Mutating an antibody Fv against a DUF3060 protein

The target is a DUF3060 domain-containing protein from Pseudoleptotrichia goodfellowii.

Target sequence: MFPTVISILMHKIRKQKTAVKKAKSTKGKKIVINGASITKTVTLNGESLEITGASNHITVKGNVSSLTVNGADNTVTLDSVSSINVYGTSNKIYYKTAPSKSGKPSISVTGADSTVSKR

Starting Fv, numbered sequentially along each chain: VH: QVQLVESGGGVVQPGRSLRLSCAASGFTFSSSYMHWVRQAPGKGLEWVAVIFHSGTKKYYADSVKGRFTISRDNSKNTLYLQMNSLRAEDTAVYYCARTFSHRGVFTFVLDIWGQGTMVTVSS VL: DIQMTQSPSTLSASVGDRVTITCRASQSINNFLAWYQQKPGKAPKLLIYKADNRESGVPLRFSGSGSGTEFTLTISSLQPDDFATYYCQQTLSLATFGQGTKVEIK

Backbone model:
Amino acid sequence: MFPTVISILMHKIRKQKTAVKKAKSTKGKKIVINGASITKTVTLNGESLEITGASNHITVKGNVSSLTVNGADNTVTLDSVSSINVYGTSNKIYYKTAPSKSGKPSISVTGADSTVSKR
Amino acid sequence: QVQLVESGGGVVQPGRSLRLSCAASGFTFSSSYMHWVRQAPGKGLEWVAVIFHSGTKKYYADSVKGRFTISRDNSKNTLYLQMNSLRAEDTAVYYCARTFSHRGVFTFVLDIWGQGTMVTVSS
Amino acid sequence: DIQMTQSPSTLSASVGDRVTITCRASQSINNFLAWYQQKPGKAPKLLIYKADNRESGVPLRFSGSGSGTEFTLTISSLQPDDFATYYCQQTLSLATFGQGTKVEIK
């Protein structure tokens, strides 16, 4: 809650900054990559990421709250991630750490030959 | 204009082999994932196999693993199914089908189907 | 393995009826669900992809809905050309078809 005159002005400035930064996700936002044979590096700061398709090779820098992979033959390399959900065939997911005390994200894998490995 | 045409079906005895072909035209075959789907007389659709666009990744239904081999020749725009050790349960119409391949949208949806070729396995 | 269960197995209906066919997945498949129509002696024809997207050339009376584990194909006003067998298919992990629903003239 922003009850002061300065808070009202700062709220208006935040609205304009949010509109200008529409391409940047806030916490709770979901970024979607859908396609085939995409090779891409993205930097996230607490967003969720969904990758859907085939033979994509995605490198993710920064902190990801939730990764979802749907499809086949996708490779995703992550830094920090809280949860990983993989659906489909021959997907390969690599992560460095998680914000939990164990350094391990929650992991769910459905489908044939998909793997999640610490790197 | 997009077309898939199966051939090679016929009547064979159990334990024998048969090779199906699927000729593709009207699209870039080498960029598509290709499937075989079968349908026993009076029964539903059963997925059989998929081959990825380069031909190096292949997956099979449990009912055919070790007996069937899916393959492709991208220079001839042709998909194949080698069926060995055939059983009566393999009796079906065999369809080839293309994975939906619009740019920016990928799924394992089968948007183009051939008309099928009948395989009958009986003594 | 993701199993797909359709209901009903057979449905009797009249021209003009609203027809609803249900498909249930054994685990969540998000919206990775397709519907096909098949007439006797013919190959299946794609109707709906990604749960609710009509394929080009499919009449507007066909619509799909659902996500997760529960999906529905609806024909808003059944036409003579719509008497056929309908299949759902999960498109997330390769392919698995439902058992089919035959729509017959009552």
């Amino acid at each position: 809650m922003f009850p002061t005159v300065i808070s009202i002005l700062m709220h208006k400035i935040r609205k304009q900054k949010t509109a200008v930064k529409k391409a940047k996700s806030t916490k709770g936002k979901k970024i979607v990559i859908n396609g085939a044979s995409i090779t891409k590096t993205v930097t996230l700061n607490g967003e969720s990421l969904e990758i859907t398709g085939a033979s994509n090779h995605i490198t993710v820098k920064g902190n990801v709250s939730s990764l979802t992979v749907n499809g086949a033959d996708n490779t995703v390399t992550l830094d920090s991630v809280s949860s990983i959900n993989v659906y489909g065939t021959s997907n390969k997911i690599y992560y460095k750490t998680a914000p939990s005390k164990s350094g391990k994200p929650s992991i769910s894998v459905t489908g044939a030959d998909s793997t999640v490995s610490k790197r | 204009q997009v077309q898939l045409v199966e051939s090679g079906g016929g009547v064979v005895q159990p334990g024998r082999s048969l090779r199906l072909s699927c000729a593709a035209s009207g699209f870039t075959f080498s960029s598509s994932y290709m499937h075989w789907v079968r349908q026993a007389p009076g029964k539903g659709l059963e997925w059989v196999a998929v081959i990825f666009h380069s031909g190096t990744k292949k997956y099979y239904a449990d009912s055919v693993k070790g007996r069937f081999t899916i393959s492709r020749d991208n220079s001839k725009n042709t998909l194949y199914l080698q069926m060995n050790s055939l059983r009566a349960e393999d009796t079906a119409v065999y369809y080839c089908a293309r994975t939906f391949s619009h740019r920016g949208v990928f799924t394992f949806v089968l948007d183009i189907w051939g008309q099928g070729t009948m395989v009958t396995v009986s003594s | 393995d993701i199993q797909m269960t359709q209901s009903p197995s057979t449905l009797s209906a009249s021209v003009g009826d609203r027809v609803t066919i249900t498909c249930r997945a054994s685990q969540s498949i998000n919206n990775f669900l397709a519907w096909y129509q098949q007439k006797p002696g013919k190959a299946p024809k794609l109707l709906i992809y990604k749960a609710d997207n009509r394929e080009s050339g499919v009449p507007l009376r066909f619509s799909g809905s659902g996500s997760g584990t529960e999906f529905t194909l609806t024909i808003s006003s059944l036409q003579p050309d719509d008497f056929a067998t309908y299949y759902c298919q999960q498109t997330l992990s390769l392919a698995t078809f439902g058992q089919g629903t035959k729509v017959e003239i009552k």

All structures and binding effects here are computed, and none has been tested by experiment.

1. The first mutant combines heavy-chain F52L/Y59E with light-chain L94D. In the parent sequence, F52 packs against target A72 and D73, Y59 and L94 both contact target T89, and Y59 hydrogen-bonds to target S90. As a result of these mutations, predicted affinity decreases. No reliable binding mode emerges, perhaps because two acids replace packing side chains, and the parent sequence stays.

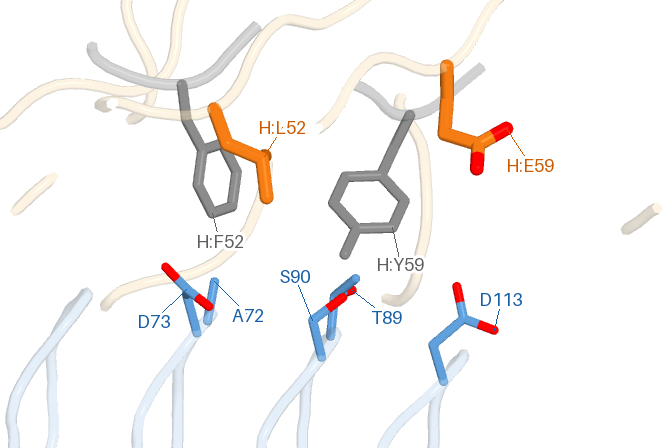
Heavy-chain F52L/Y59E near target A72, D73, T89 and S90, with old side chains gray, new ones orange and target residues blue. Here and below, any dashes link polar atoms that lie close in one sampled model; the description keeps to bonds found in a majority of the models.

2. Heavy-chain Y59S alone removes the ring lying against target T89 and the hydroxyl that reaches target S90. Scoring Y59S suggests poorer binding, so it is dropped. The model cannot place the antibody with confidence. Serine has a hydroxyl too, but is probably too short to make either contact.

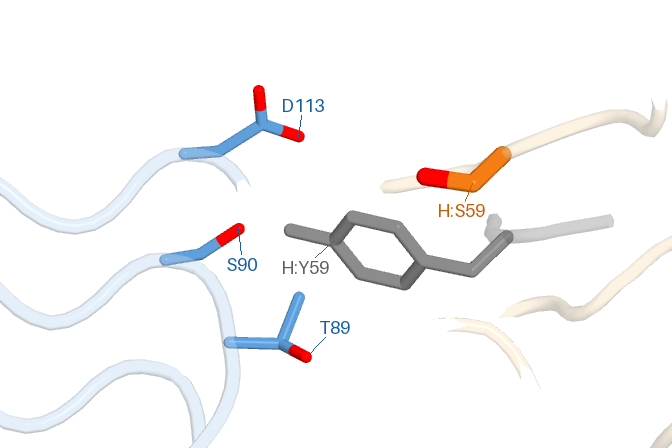
Heavy-chain Y59S with target T89, S90 and D113.

3. Heavy-chain F52I joins light-chain F32Y/L92F. F52 covers target A72 and D73, F32 touches target T52, and L92 rests on target N70 and Y87. Per the model, the combination probably lowers affinity sharply, and it is discarded. With no dependable pose, the loss cannot be traced to one mutation.

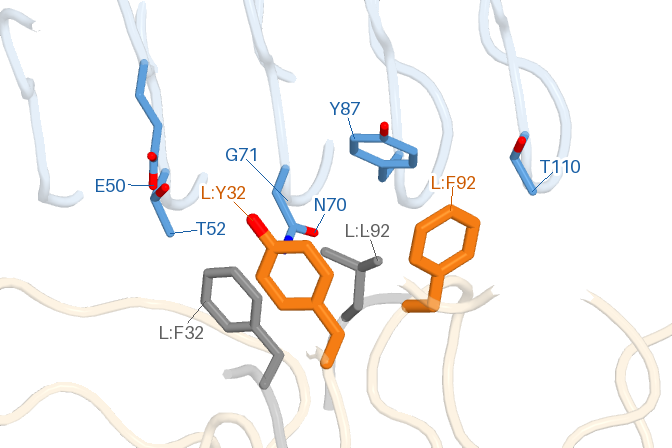
Light-chain F32Y/L92F with target T52, N70 and Y87.

4. Light-chain E55Q neutralizes a residue that has no lasting target contact. This variant is expected to keep roughly the affinity of the parent sequence, which is retained. Q55 is also out of contact, consistent with the neutral result, although heavy-chain Y59 gains a hydrogen bond to target D113.

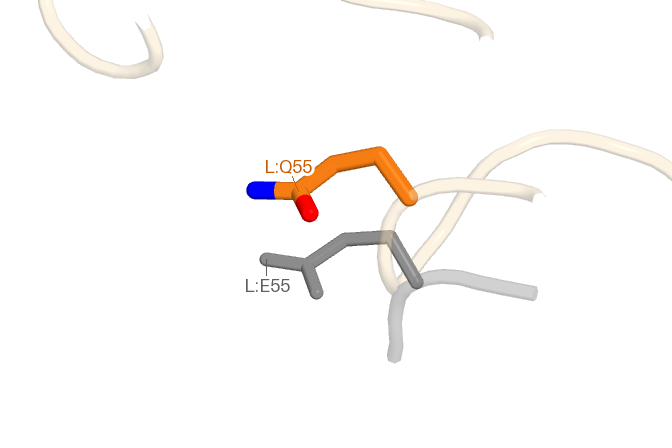
Light-chain E55Q, with no target residue near enough to draw.

5. Light-chain N30R lengthens a CDR-L1 residue that makes no steady contact. As a result of N30R, predicted affinity increases, and the mutant becomes the parent sequence. R30 forms a salt bridge with target E50, hydrogen-bonds to target N70 and packs against target Y87. Arginine's reach and positive tip seem well matched to this acidic, polar and aromatic patch. As the pose shifts, heavy-chain Y59 engages target D113 and the light-chain L94 backbone hydrogen-bonds to target T89.

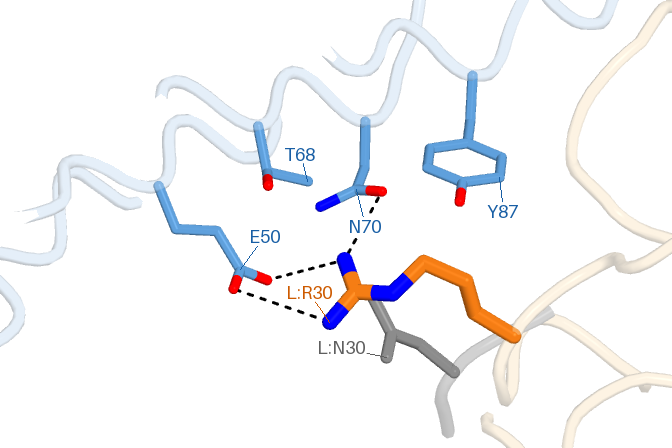
Light-chain N30R with target E50, T68, N70 and Y87.

6. Heavy-chain F108Y adds a hydroxyl to the CDR-H3 ring that now sits on target A72 and T89. Scoring F108Y suggests weaker binding, and phenylalanine is kept. Y108 hydrogen-bonds to target T89, but the antibody moves, losing heavy-chain Y59 packing on target D113 and the light-chain L94 backbone bond. The new bond apparently does not repay the lost fit.

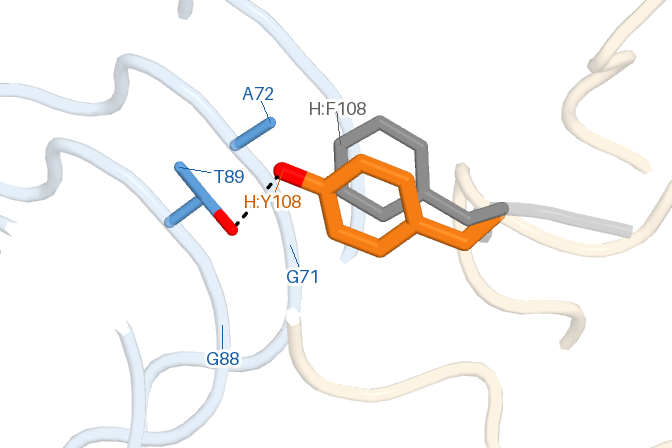
Heavy-chain F108Y with target G71, A72, G88 and T89.

7. Heavy-chain F108L accompanies light-chain S28Q/L92R. F108 contacts target A72 and T89, S28 grazes target T110, and L92 lies against target Y87 and G88. Per the model, these mutations probably reduce affinity greatly, and none is kept. No credible pose is found. Losing a ring or putting a charge into a packing site could be responsible.

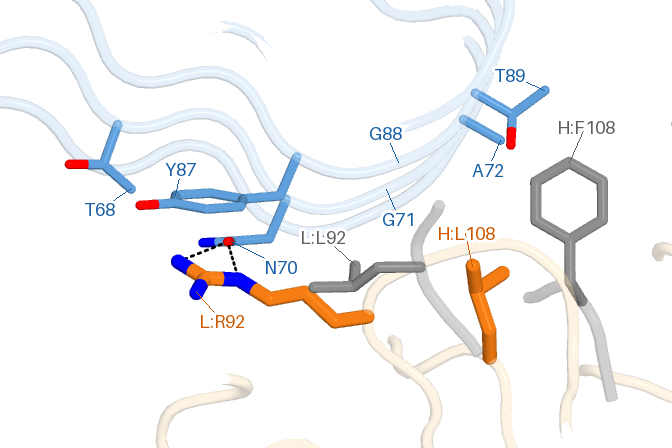
Light-chain L92R and heavy-chain F108L with target A72, Y87, G88 and T89.

8. Heavy-chain G104D/F106W alters CDR-H3, where G104 brushes target N34 and G35, and F106 covers target G53, A54, G71 and A72. The variant is predicted to bind about as well as the parent sequence, which stays. In a shifted pose, D104 has no stable contact and W106 lies on target N34 and T52, seemingly trading one surface for another.

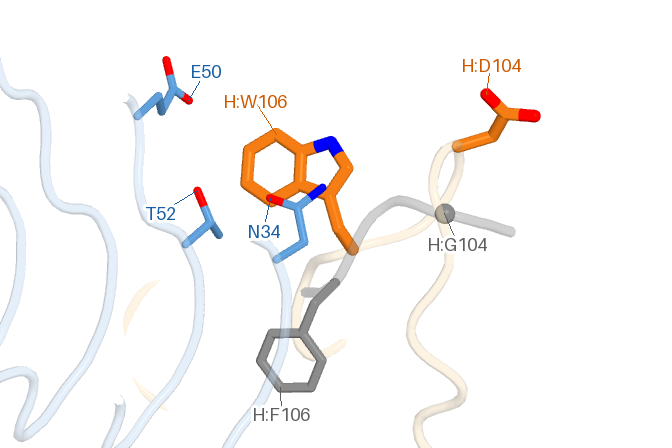
Heavy-chain G104D/F106W near target N34, E50 and T52, with the old binder overlaid on the new pose.

9. Heavy-chain K57H/F106V is paired with light-chain F32N. K57 forms a salt bridge with target D73, though close to the like-charged target K92. F106 covers the target's glycine and alanine patch, and F32 now touches target N70. As a result of these mutations, computed affinity falls steeply, and they are rejected. The pose becomes uncertain, plausibly because a positive charge and two rings go at once.

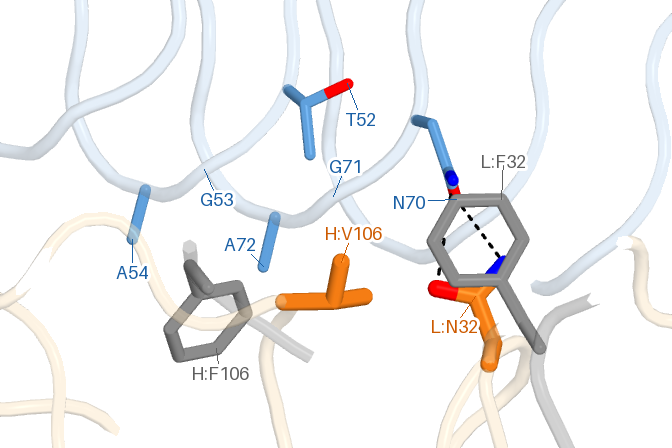
Heavy-chain F106V and light-chain F32N with target G53, A54, N70, G71 and A72.

10. Heavy-chain F52Y/F108G changes two rings that share target A72, with F52 also touching target D73 and F108 target T89. Scoring the pair suggests poorer binding, leaving the parent sequence in place. Y52 keeps only target D73, G108 makes no steady contact, and heavy-chain Y59 releases target D113 as the pose shifts. Uncovering target A72 may outweigh the new contacts, such as heavy-chain F106 on target A36.

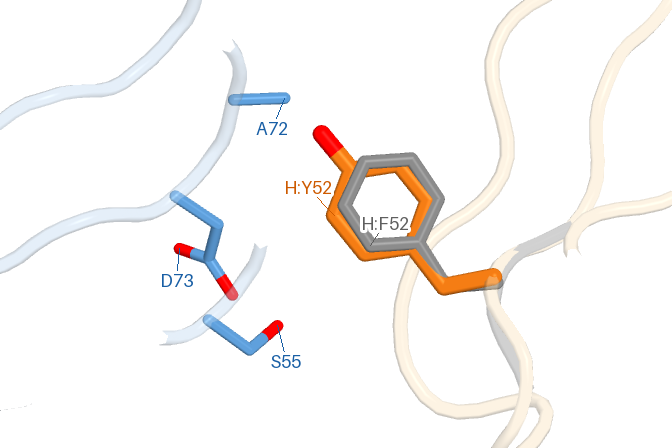
Heavy-chain F52Y near target S55, A72 and D73, with the old binder overlaid on the new pose.

11. Light-chain F32H/S93N replaces the ring on target N70 and a serine that touches target G111 and hydrogen-bonds to the target A112 backbone. Per the model, the pair probably lowers affinity substantially, and it is set aside. H32 still meets target N70, but N93 bonds to target T89 instead, the pose moves, and heavy-chain Y59 loses target D113. A weakened hold on this target loop is a likely cause.

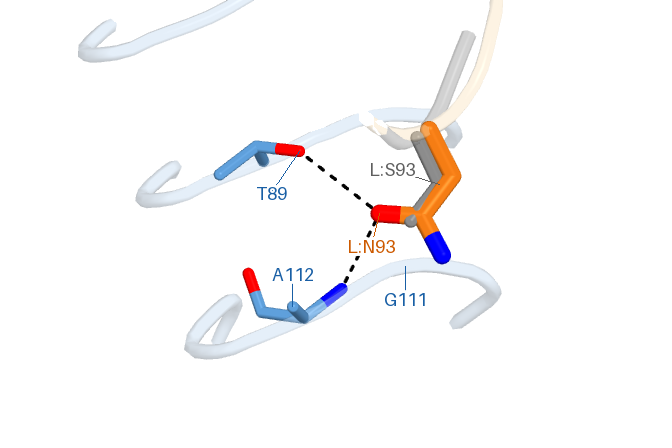
Light-chain S93N with target T89, G111 and A112.

12. Heavy-chain R103G removes a CDR-H3 side chain with no persistent target contact. The variant is expected to have about the same affinity, and the parent sequence is unchanged. G103 is likewise unengaged, so the arginine seems to contribute little.

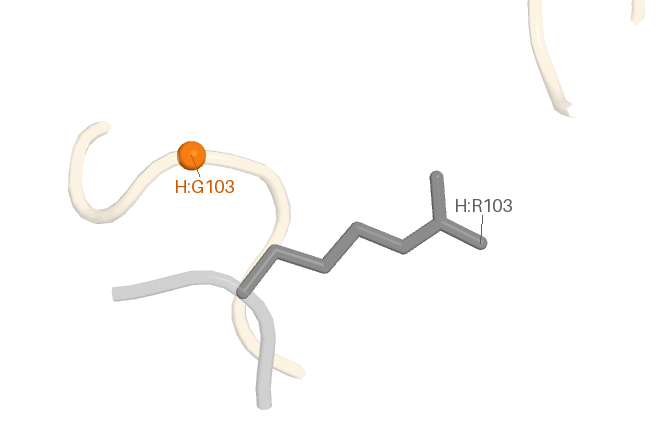
Heavy-chain R103G, with the old binder overlaid on the new pose and no target residue near enough to draw.

13. Light-chain R30Y replaces the arginine that engages target E50, N70 and Y87. As a result of R30Y, predicted affinity decreases, so arginine remains. In a shifted pose, Y30 retains only the packing on target Y87, and the light-chain L94 backbone bond is lost. Together with mutant 5, this suggests that arginine's salt bridge and hydrogen bond matter beyond its bulk.

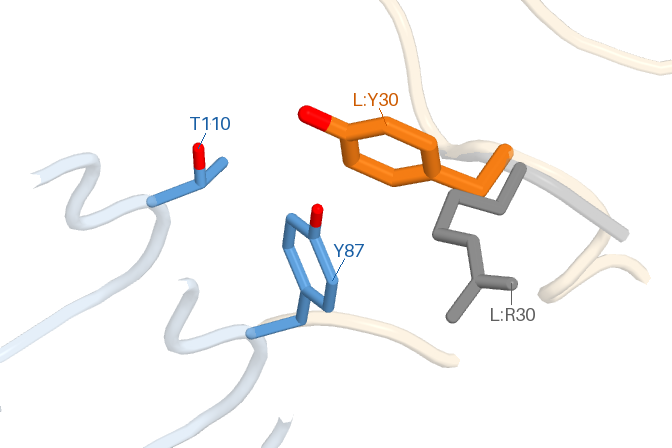
Light-chain R30Y near target Y87 and T110, with the old binder overlaid on the new pose.

14. Heavy-chain S31D/H53W joins light-chain L92V. S31 has no steady contact, H53 just reaches target S55, and L92 packs on target Y87 and G88. Scoring the combination suggests better binding, and it becomes the parent sequence. W53 lies against target A54 and S55, V92 keeps target Y87, and D31 remains unengaged. Heavy-chain Y33 gains packing on target A72 but loses its hydrogen bond to target S55, and the light-chain L94 backbone bond disappears. Tryptophan's broad ring may explain the gain, but no mutant isolates it.

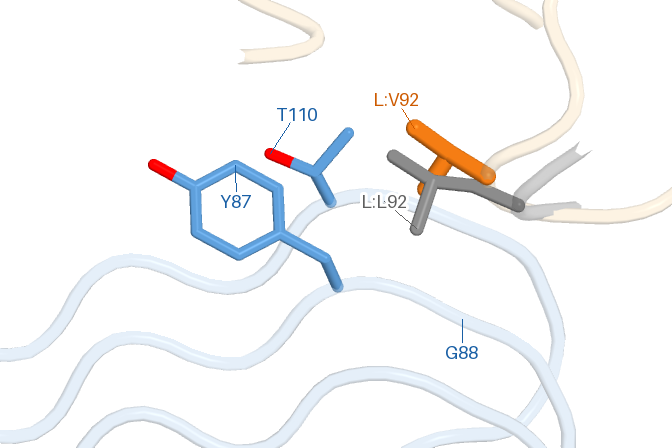
Light-chain L92V with target Y87, G88 and T110.

15. Heavy-chain F52M/Y59T/G104K changes three sites. F52 contacts target A72, D73 and T89, Y59 packs on target T89 and D113 and hydrogen-bonds to the latter, and G104 grazes target N34. Per the model, these mutations probably lower affinity greatly, and they are dropped. All three new residues make only glancing contact, and heavy-chain K57 loses its salt bridge, although heavy-chain Y33 picks up target A54 and D73. As in mutants 1 to 3, removing CDR-H2 rings appears costly.

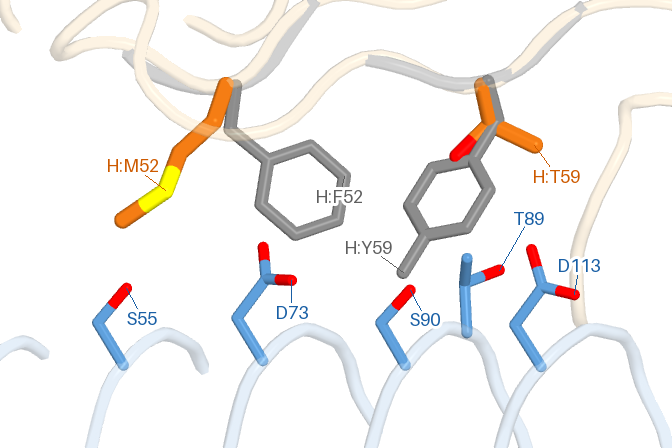
Heavy-chain F52M/Y59T near target D73, T89, S90 and D113, with the old binder overlaid on the new pose.

16. Heavy-chain G104D/V105S changes a glycine that skims target N34 and a valine with no lasting contact. The variant is predicted to gain affinity and becomes the parent sequence. D104 still only skims target N34 and S105 remains unengaged, so the contacts do not explain the gain.

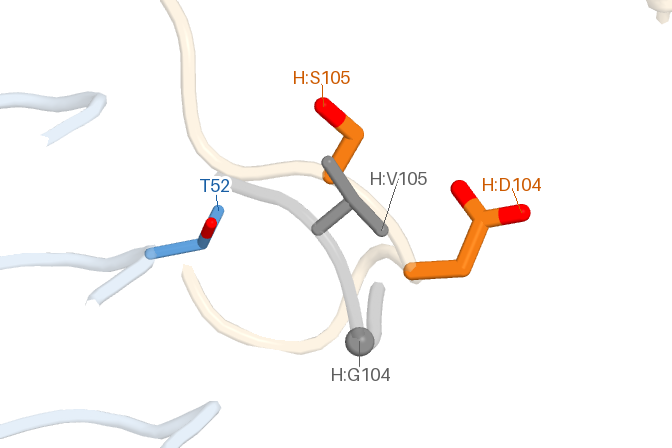
Heavy-chain G104D/V105S near target T52.

Mutant 16 is the best overall, carrying heavy-chain S31D/H53W/G104D/V105S and light-chain N30R/L92V. It is predicted to bind far better than the starting Fv, with moderate confidence in the modeled interface.

Final sequence: VH: QVQLVESGGGVVQPGRSLRLSCAASGFTFSDSYMHWVRQAPGKGLEWVAVIFWSGTKKYYADSVKGRFTISRDNSKNTLYLQMNSLRAEDTAVYYCARTFSHRDSFTFVLDIWGQGTMVTVSS VL: DIQMTQSPSTLSASVGDRVTITCRASQSIRNFLAWYQQKPGKAPKLLIYKADNRESGVPLRFSGSGSGTEFTLTISSLQPDDFATYYCQQTVSLATFGQGTKVEIK

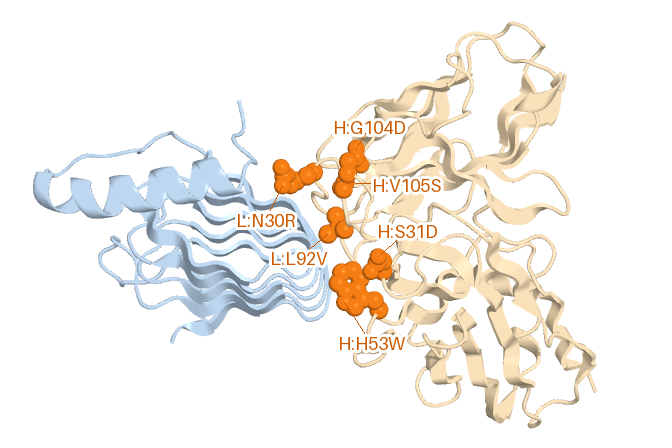
The final complex, with the target pale blue, the binder pale orange and side chains that differ from the start as orange spheres.

The predictions favor aromatic rings over the target's small residues: heavy-chain Y33, F52 and F108 on target A72, heavy-chain W53 and F106 on target A54, and heavy-chain Y59 across target T89 and D113. They also favor positive side chains opposite the target's acids, with light-chain R30 at target E50 and heavy-chain K57 at target D73. In the light chain, the favored design keeps F32 on target N70, a compact nonpolar V92 on target Y87, and a small, polar S93 beside target G111 and A112.

Single mutants support light-chain R30 and heavy-chain Y59 and F108, while the other preferences rest on combined mutations or modeled contacts. The predictions argue against shrinking the interface rings, giving up the salt bridges, or adding a hydroxyl at heavy-chain 108, where a new hydrogen bond comes at the expense of packing.